The site on this target, a UPF0058 family protein from Halomarina, posed a problem of mixed chemistry. Its helices and neighboring loops put small nonpolar side chains right beside arginines and lysines, so a binder had to cover greasy surface while accommodating positive charge.

Target sequence: MRKRELVHVHALLARIRWYADDRGDLPADALDEYDALGVAPTAVYRSKQAHEEAVITLTESLASAVEDTEPTDERSPSHDDQAASAQGD

Starting binder, a 121-residue nanobody: EVQLVESGGGLVQPGGSLRLSCAASGRTSDIDYMGWFRQAPGKGRELVASILLILDFTYYPDSVEGRFTISRDNAKRMVYLQMNSLRAEDTAVYYCAASTLEGDDDEYDYWGQGTQVTVSS

Modelled complex:
């Protein structure tokens, strides 16, 4: 993956984190490991590997936050995996 | 190529405000990242603000945090630096820079000619 692509993915994940945090959907310390890296999407002076580590860490932190929530059954009339999915608001 | 032109520099009293502008022209569609640097006489260039154009993520070093604000007008291909609460140590030539994020380097690809900002009591 090129650095440009990594930085864009990093920015998207950081916006998703901000959105989830603003809604109160994240535990208070959910992103401590990511924040400790000190690599924001704007840190273009940091290496491609630094952004890779930030993307992986942020992804894992967000995934862990989702795993700790109960599944949401959106009102979908049928179940099963073809149409049924937990939907966020 | 990309051309960057800064404007808005000048003389201002301590505590005053100034707004710098950076106009980008040429092949600007590949630019993803822009920043403002400054260089005082006898010193190296120092980043003072940057913006990642996707989603407008911004960064400021501690020396200017809370005083400087970077923003953009995407339709006009303009990036701005609003400088408030100016101090004598903010006196420098200010440069606009841009990057396409090609390659693994931490360099900016394009630089303007600079605009002088002088904060004098």
């Amino acid at each position: 993956m090129r650095k440009r692509e990594l930085v864009h993915v990093h920015a998207l994940l950081a916006r998703i984190r901000w959105y989830a945090d603003d809604r109160g959907d994240l535990p208070a310390d959910a992103l401590d490991e990511y924040d400790a890296l000190g690599v924001a999407p704007t840190a273009v002076y940091r290496s491609k590997q630094a952004h890779e580590e930030a993307v992986i860490t942020l992804t894992e932190s967000l995934a862990s936050a989702v795993e700790d929530t109960e599944p949401t059954d959106e009102r979908s009339p049928s179940h099963d995996d073809q149409a049924a999915s937990a939907q966020g608001d | 190529e990309v051309q960057l032109v800064e404007s808005g520099g000048g003389l201002v009293q301590p505590g005053g405000s100034l707004r710098l502008s950076c106009a980008a022209s040429g092949r600007t569609s590949d630019i993803d990242y822009m920043g403002w640097f400054r260089q005082a006489p006898g010193k190296g260039r120092e980043l003072v603000a940057s913006i990642l154009l996707i989603l407008d993520f911004t960064y400021y070093p501690d020396s200017v945090e809370g005083r400087f604000t970077i923003s953009r007008d995407n339709a006009k291909r303009m990036v701005y630096l609003q400088m408030n609460s100016l101090r004598a140590e903010d006196t420098a030539v200010y440069y606009c820079a841009a990057s396409t994020l090609e390659g693994d380097d931490d360099e900016y690809d394009y630089w303007g000619q600079g605009t002088q900002v002088t904060v004098s009591s």

All structures and binding effects here were predicted by computation, and none should be taken as an experimental finding. Numbering runs sequentially along each chain, rather than by an antibody scheme.

At the start, the binder's CDR1 lay against the target's Arg4, Thr42 and Val44. CDR2 covered the helical stretch from Val7 to Arg15 along with Pro41 and Thr42, and CDR3 reached Lys3, Arg4, Val7, Val44 and Tyr45. Each mutant carried one binder edit, made on the best design so far and compared with it.

Basically, D32M in CDR1 pushed predicted binding sharply upward. Asp32 had formed a salt bridge with the target's Arg4, whereas Met32 lay along Arg4 and also reached Val7 and His8. Nearby, the backbone of the binder's Asp30 gained a hydrogen bond to Arg4, and its Tyr33 picked up Val7 and moved its hydrogen bond from the backbone of Thr42 to that of Pro41. A flexible nonpolar chain covering more of the helix was apparently worth more than an exposed ion pair. Met32 was carried forward.

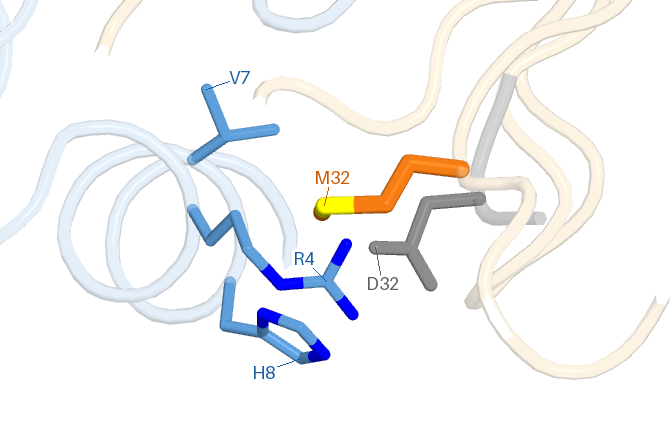
D32M beside the target's Arg4, Val7 and His8, with the old side chain in gray, the new one in orange and target residues in blue. Here and below, any dashes link polar atoms that lie close in one sampled model; the description keeps to bonds found in a majority of the models.

The effect of L55I in CDR2 on modelled binding was detrimental. Leu55 had rested on the target's Ala11 and Arg15. Ile55 kept Ala11 and made a backbone hydrogen bond to Arg15, but no longer nestled against that arginine, and the binder's Phe57 and Tyr59 lost Ala11 and Thr42, respectively. The two side chains are equally large, so branching next to the backbone probably fitted less well. Leu55 stayed.

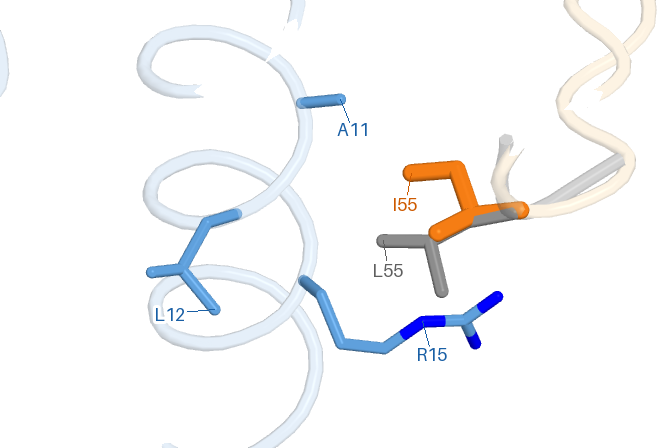
L55I with the target's Ala11, Leu12 and Arg15.

The I54T mutant, also in CDR2, was predicted to bind far less avidly than the best design so far. Ile54 had leaned on the target's His8, and with threonine the binder could not be placed reliably. That left no new contacts to inspect, though a smaller, more polar side chain would plausibly cover the histidine ring poorly.

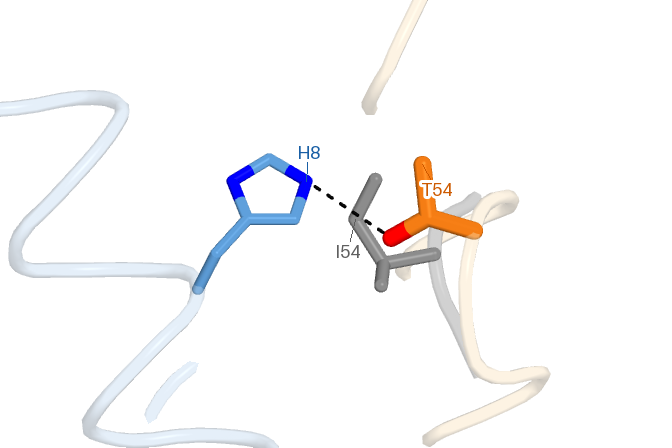
I54T with the target's His8.

Note: F57E in CDR2 was expected to weaken the complex greatly. The Phe57 ring had spread across the target's Ala11, Ala14, Arg15 and Trp18, while Glu57 touched only Thr42. An acid near Arg15 might look attractive, but no salt bridge appeared. This patch seemed to call for a broad nonpolar face, and the phenylalanine was retained.

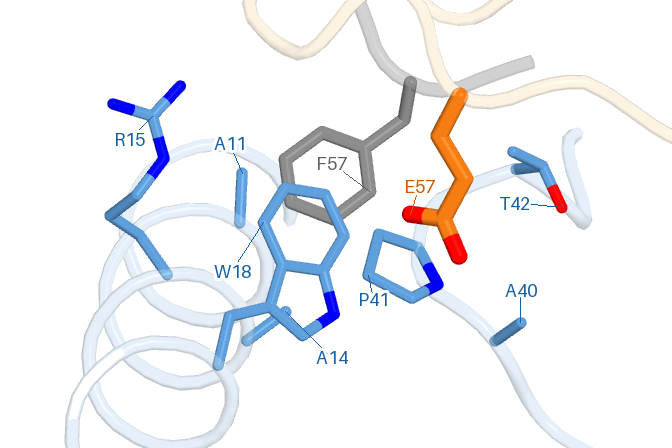
F57E with target residues including Ala11, Ala14, Arg15, Trp18 and Thr42.

Carrying Y108L in CDR3, the binder formed a much weaker predicted interaction than the best design so far. Tyr108 had sat against the target's Val44, which Leu108 only grazed. The binder's Leu101 gained Val44, but Met32 and Tyr33 both lost Val7, and the hydrogen bond from Tyr33 to Pro41 disappeared. The aromatic ring may have helped seat the binder as a whole.

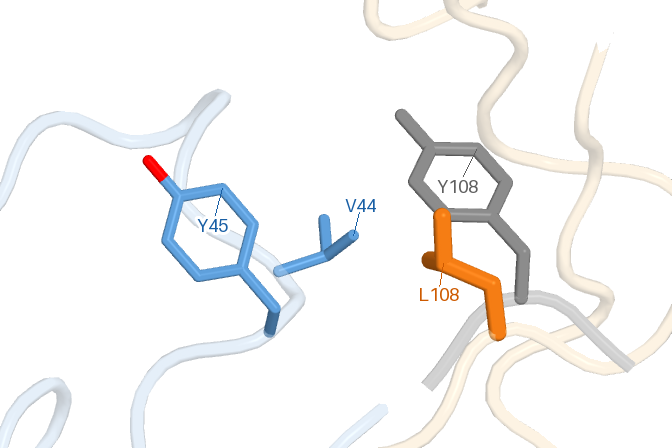
Y108L with the target's Val44 and Tyr45.

Note on Y33M in CDR1: computed binding went down steeply. Met33 kept the tyrosine's contacts with the target's Thr42 and Val44, but lost Val7 and the hydrogen bond to the Pro41 backbone. The binder's Met32 also let go of Val7, and its Asp104 drew away from Lys3. New salt bridges from Glu102 to the target's Arg2 and Arg4 did not make up the difference. Methionine seemed a poor fit here, and Tyr33 remained in the best design so far.

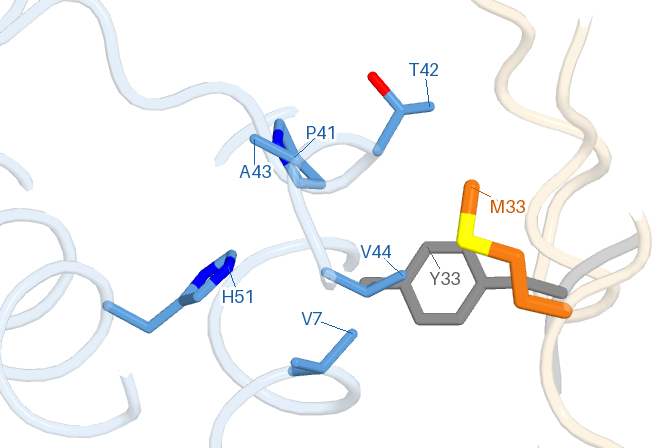
Y33M with target residues including Val7, Pro41, Thr42 and Val44.

Basically, S99R in CDR3 pushed predicted binding downward. Ser99 had only brushed the target's Val44, whereas Arg99 lay against Val44 and Tyr45 and hydrogen-bonded to the Val44 backbone. The binder's Asp105 also gained contacts with Arg2 and Lys3. However, its Thr100 lost a backbone hydrogen bond to Arg4, Leu101 left Val7 and Tyr59 left Thr42. The bulky arginine probably made its own contacts at its neighbors' expense, and it was not kept.

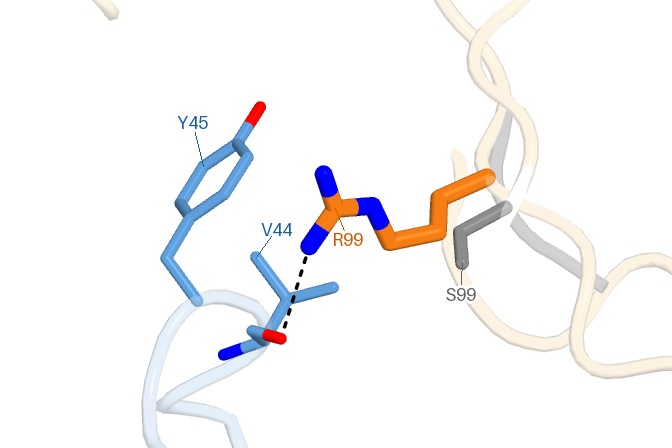
S99R with the target's Val44 and Tyr45.

The effect of D104S in CDR3 on modelled binding was strongly detrimental. Asp104 had fitted against the target's Lys3 and Lys48, hydrogen-bonding to the backbone of the first and forming a salt bridge with the second. Ser104 held no lasting contact, and the binder's Asp105 lost its backbone hydrogen bond to Lys3. Despite a new salt bridge between the binder's Glu102 and Arg2, the loop appeared to have lost an anchor that a short, neutral side chain could not supply.

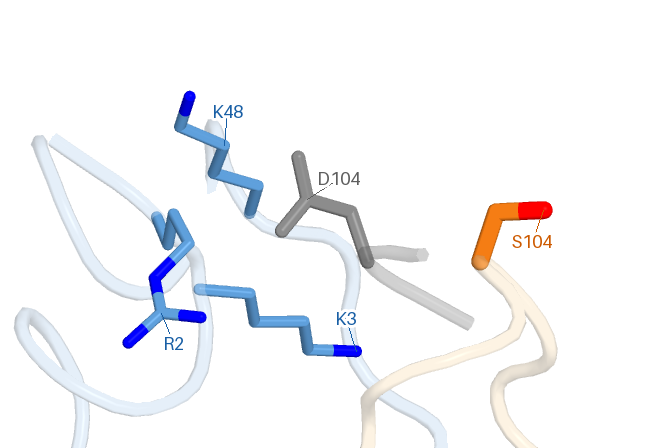
D104S with the target's Arg2, Lys3 and Lys48.

The Y108R mutant was predicted to bind far less avidly than the best design so far. Where the tyrosine had covered the target's Val44, arginine yielded no trustworthy arrangement of the complex. A flexible, charged chain was presumably a poor substitute for a ring beside valine, particularly on a target already rich in positive charge.

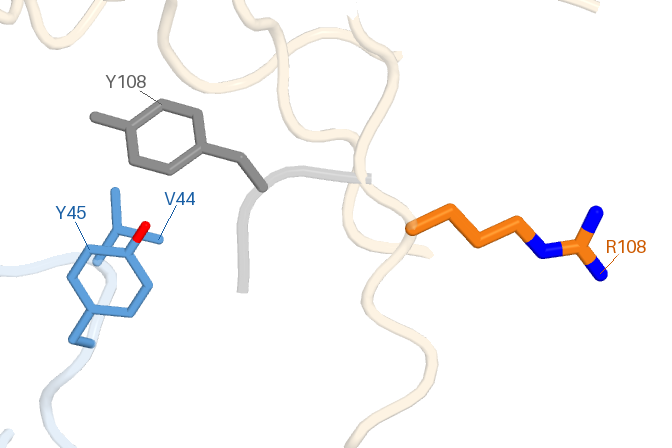
Y108R laid onto the earlier design's pose, with the target's Val44 and Tyr45.

Note: Y108W was expected to leave the complex about as strong as before. Trp108 preserved the contact with the target's Val44, although the binder's Leu101 lost Val7 and its Asp105 and Asp106 lost polar links to Lys3. Taken with the leucine and arginine results, this suggested that the position needed an aromatic ring. The larger ring offered no clear gain, so Tyr108 stayed.

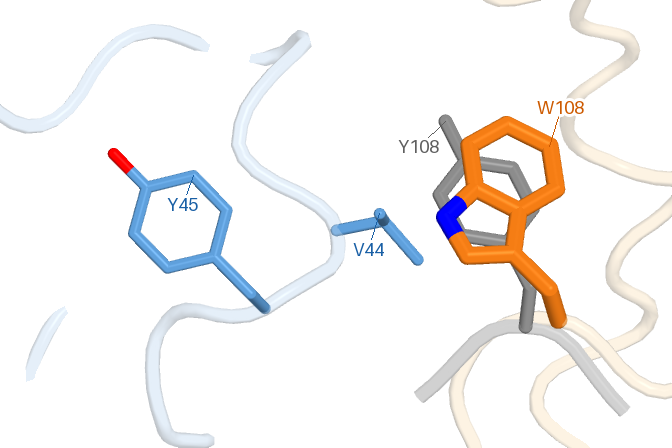
Y108W with the target's Val44 and Tyr45.

Carrying D106G in CDR3, the binder formed a weaker predicted interaction than the best design so far. Asp106 had made a salt bridge with the target's Lys3 and rested against Tyr45 and Ser47. Gly106 merely skimmed Lys3, Val44 and Tyr45, and the backbone hydrogen bond from the binder's Asp105 to Lys3 vanished. Glycine removed the charge and may also have loosened the loop.

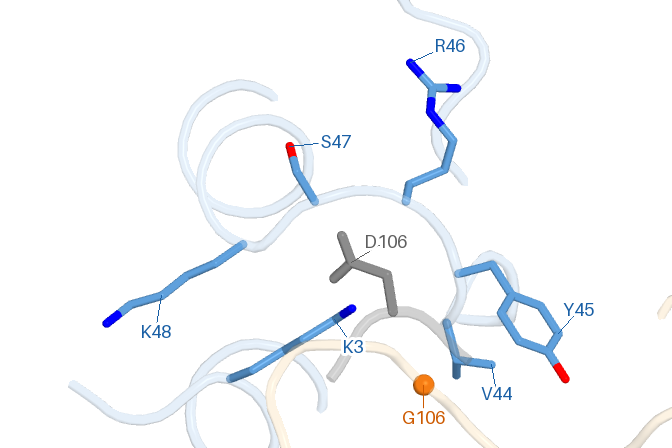
D106G with target residues including Lys3, Val44, Tyr45 and Ser47.

Note on M32W in CDR1: computed binding dropped a long way. Met32 had fitted along the target's Arg4, Val7 and His8, but tryptophan gave no dependable bound structure. The earlier gain at this position was therefore unlikely to reflect nonpolar bulk alone. A slender chain could probably follow the helix surface where a rigid double ring could not.

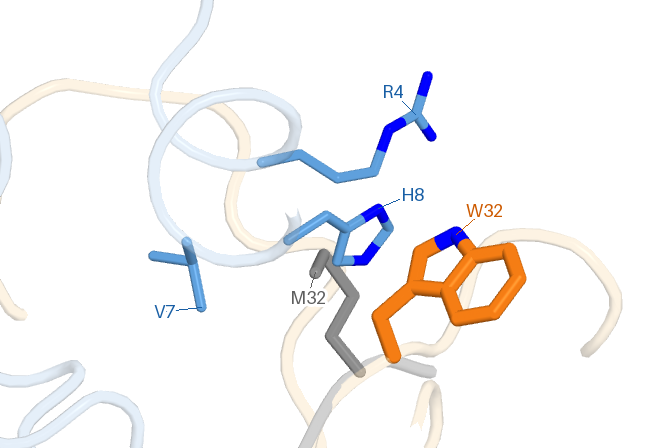
M32W with the target's Arg4, Val7 and His8.

Basically, F57V in CDR2 pushed predicted binding far downward. With valine replacing the ring that had spanned the target's Ala11, Ala14, Arg15 and Trp18, the binder's placement became uncertain. Since glutamate had also fared badly, the likely requirement was both nonpolar character and reach, and valine offered only the first.

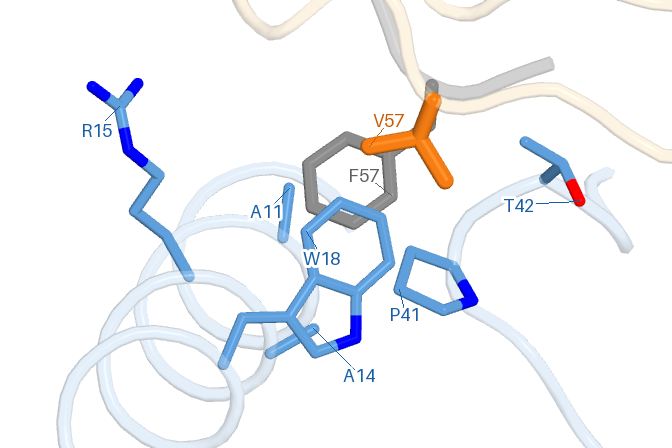
F57V with target residues including Ala11, Ala14, Arg15 and Trp18.

The effect of Y59L in CDR2 on modelled binding was detrimental. Tyr59 and Leu59 both touched the target's Thr42, and nothing else shifted, so the contacts did not explain the decline. The tyrosine was retained.

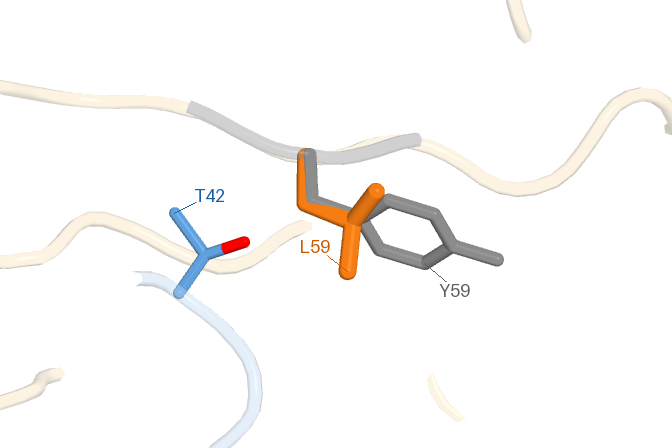
Y59L with the target's Thr42.

The S99A mutant in CDR3 was predicted to bind more avidly than the best design so far. Like serine, Ala99 only brushed the target's Val44, and the sole change elsewhere was that the binder's Leu101 lost Val7. The contacts thus gave no reason for the gain. One inference, consistent with the arginine result, was that this spot preferred something small with no polar group to bury. Ala99 was carried forward alongside Met32.

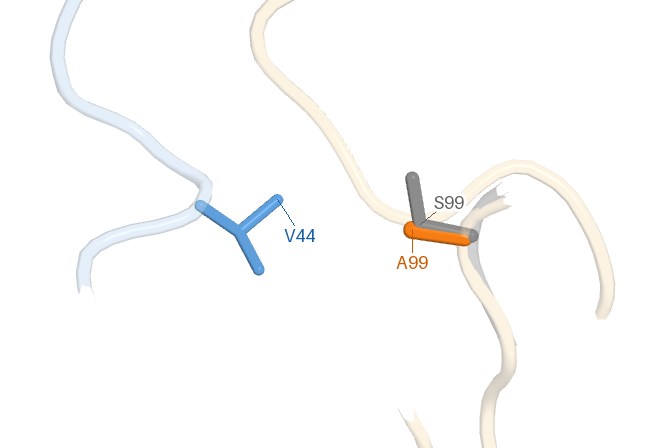
S99A with the target's Val44.

Note: Y33V in CDR1 was expected to strengthen the complex. Val33 touched only the target's Val44, giving up the tyrosine's contacts with Val7 and Thr42 and its hydrogen bond to Pro41. Other binder residues filled in: Leu52 reached Thr42, Ala99 settled onto Val44 and Leu101 regained Val7. Meanwhile, Tyr59 lost Thr42, Leu101 lost Lys3 and Asp106 lost Ser47. A compact, branched side chain may have let its neighbors close in as the longer methionine had not, although methionine was tried before Ala99 was present. Val33 joined the best design so far.

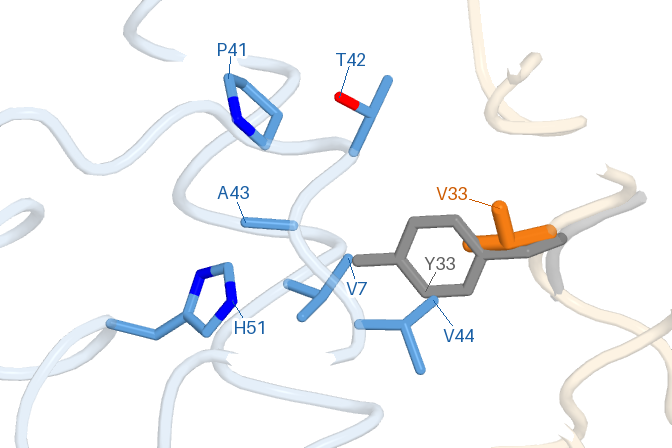
Y33V with target residues including Val7, Pro41, Thr42 and Val44.

Carrying L52R in CDR2, the binder formed a far weaker predicted interaction than the best design so far. Leu52 had bridged the target's Val7, Pro41 and Thr42, and with arginine no convincing binding arrangement emerged. A long, charged side chain was probably hard to accommodate in this largely nonpolar meeting place of helix and loop.

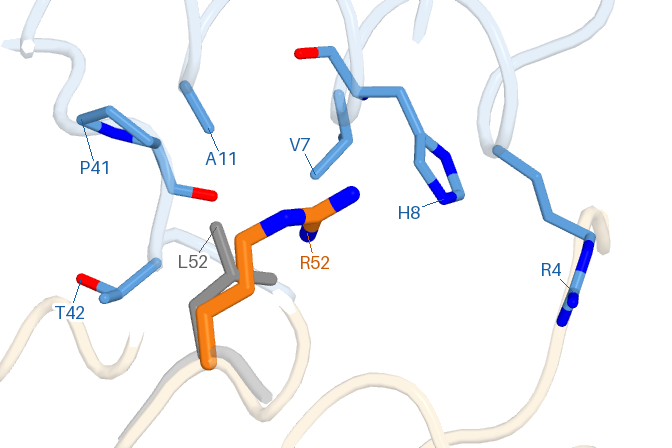
L52R laid onto the earlier design's pose, with target residues including Val7, Pro41 and Thr42.

The best design overall combined D32M, S99A and Y33V. It was predicted to bind far better than the starting nanobody, and its interface was modelled with confidence.

Final sequence: EVQLVESGGGLVQPGGSLRLSCAASGRTSDIMVMGWFRQAPGKGRELVASILLILDFTYYPDSVEGRFTISRDNAKRMVYLQMNSLRAEDTAVYYCAAATLEGDDDEYDYWGQGTQVTVSS

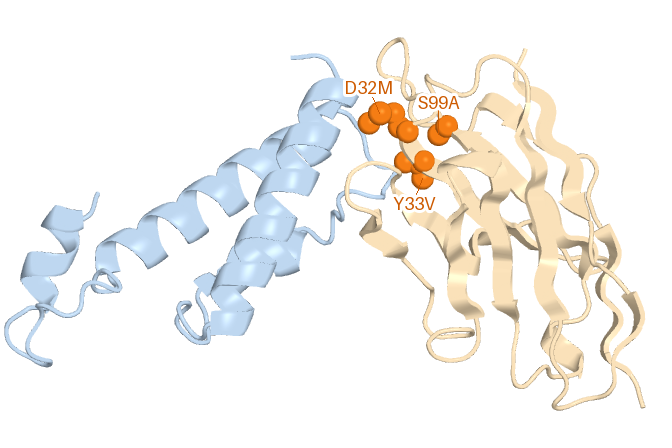
The whole final complex, with the target in pale blue, the binder in pale orange and the side chains that differ from the start as orange spheres.

What the predictions favored against this target was a closely fitted nonpolar center with acids at its edge. On the helix, that meant a slender methionine at binder position 32 along Arg4, Val7 and His8, isoleucine at 54 against His8, leucine at 55 over Ala11 and Arg15, and a broad ring at 57 across Ala11, Ala14 and Arg15. Leucine at 52 linked the helix to Pro41 and Thr42, and tyrosine was preferred to leucine at 59. Around the target's Val44, they favored compact nonpolar residues at binder positions 33 and 99 and an aromatic ring at 108. At the edge, the binder's Asp104 and Asp106 paired with the target's Lys48 and Lys3.

The things to avoid, by the same predictions, were arginine at 52, 99 or 108, polar replacements at 54 or 57, tryptophan at 32, methionine at 33, isoleucine at 55, shrinking the rings at 57 or 108, and removing the acids at 104 or 106. Extra contacts from an edited residue were no guarantee of improvement, because what happened to its neighbors seemed to matter as well.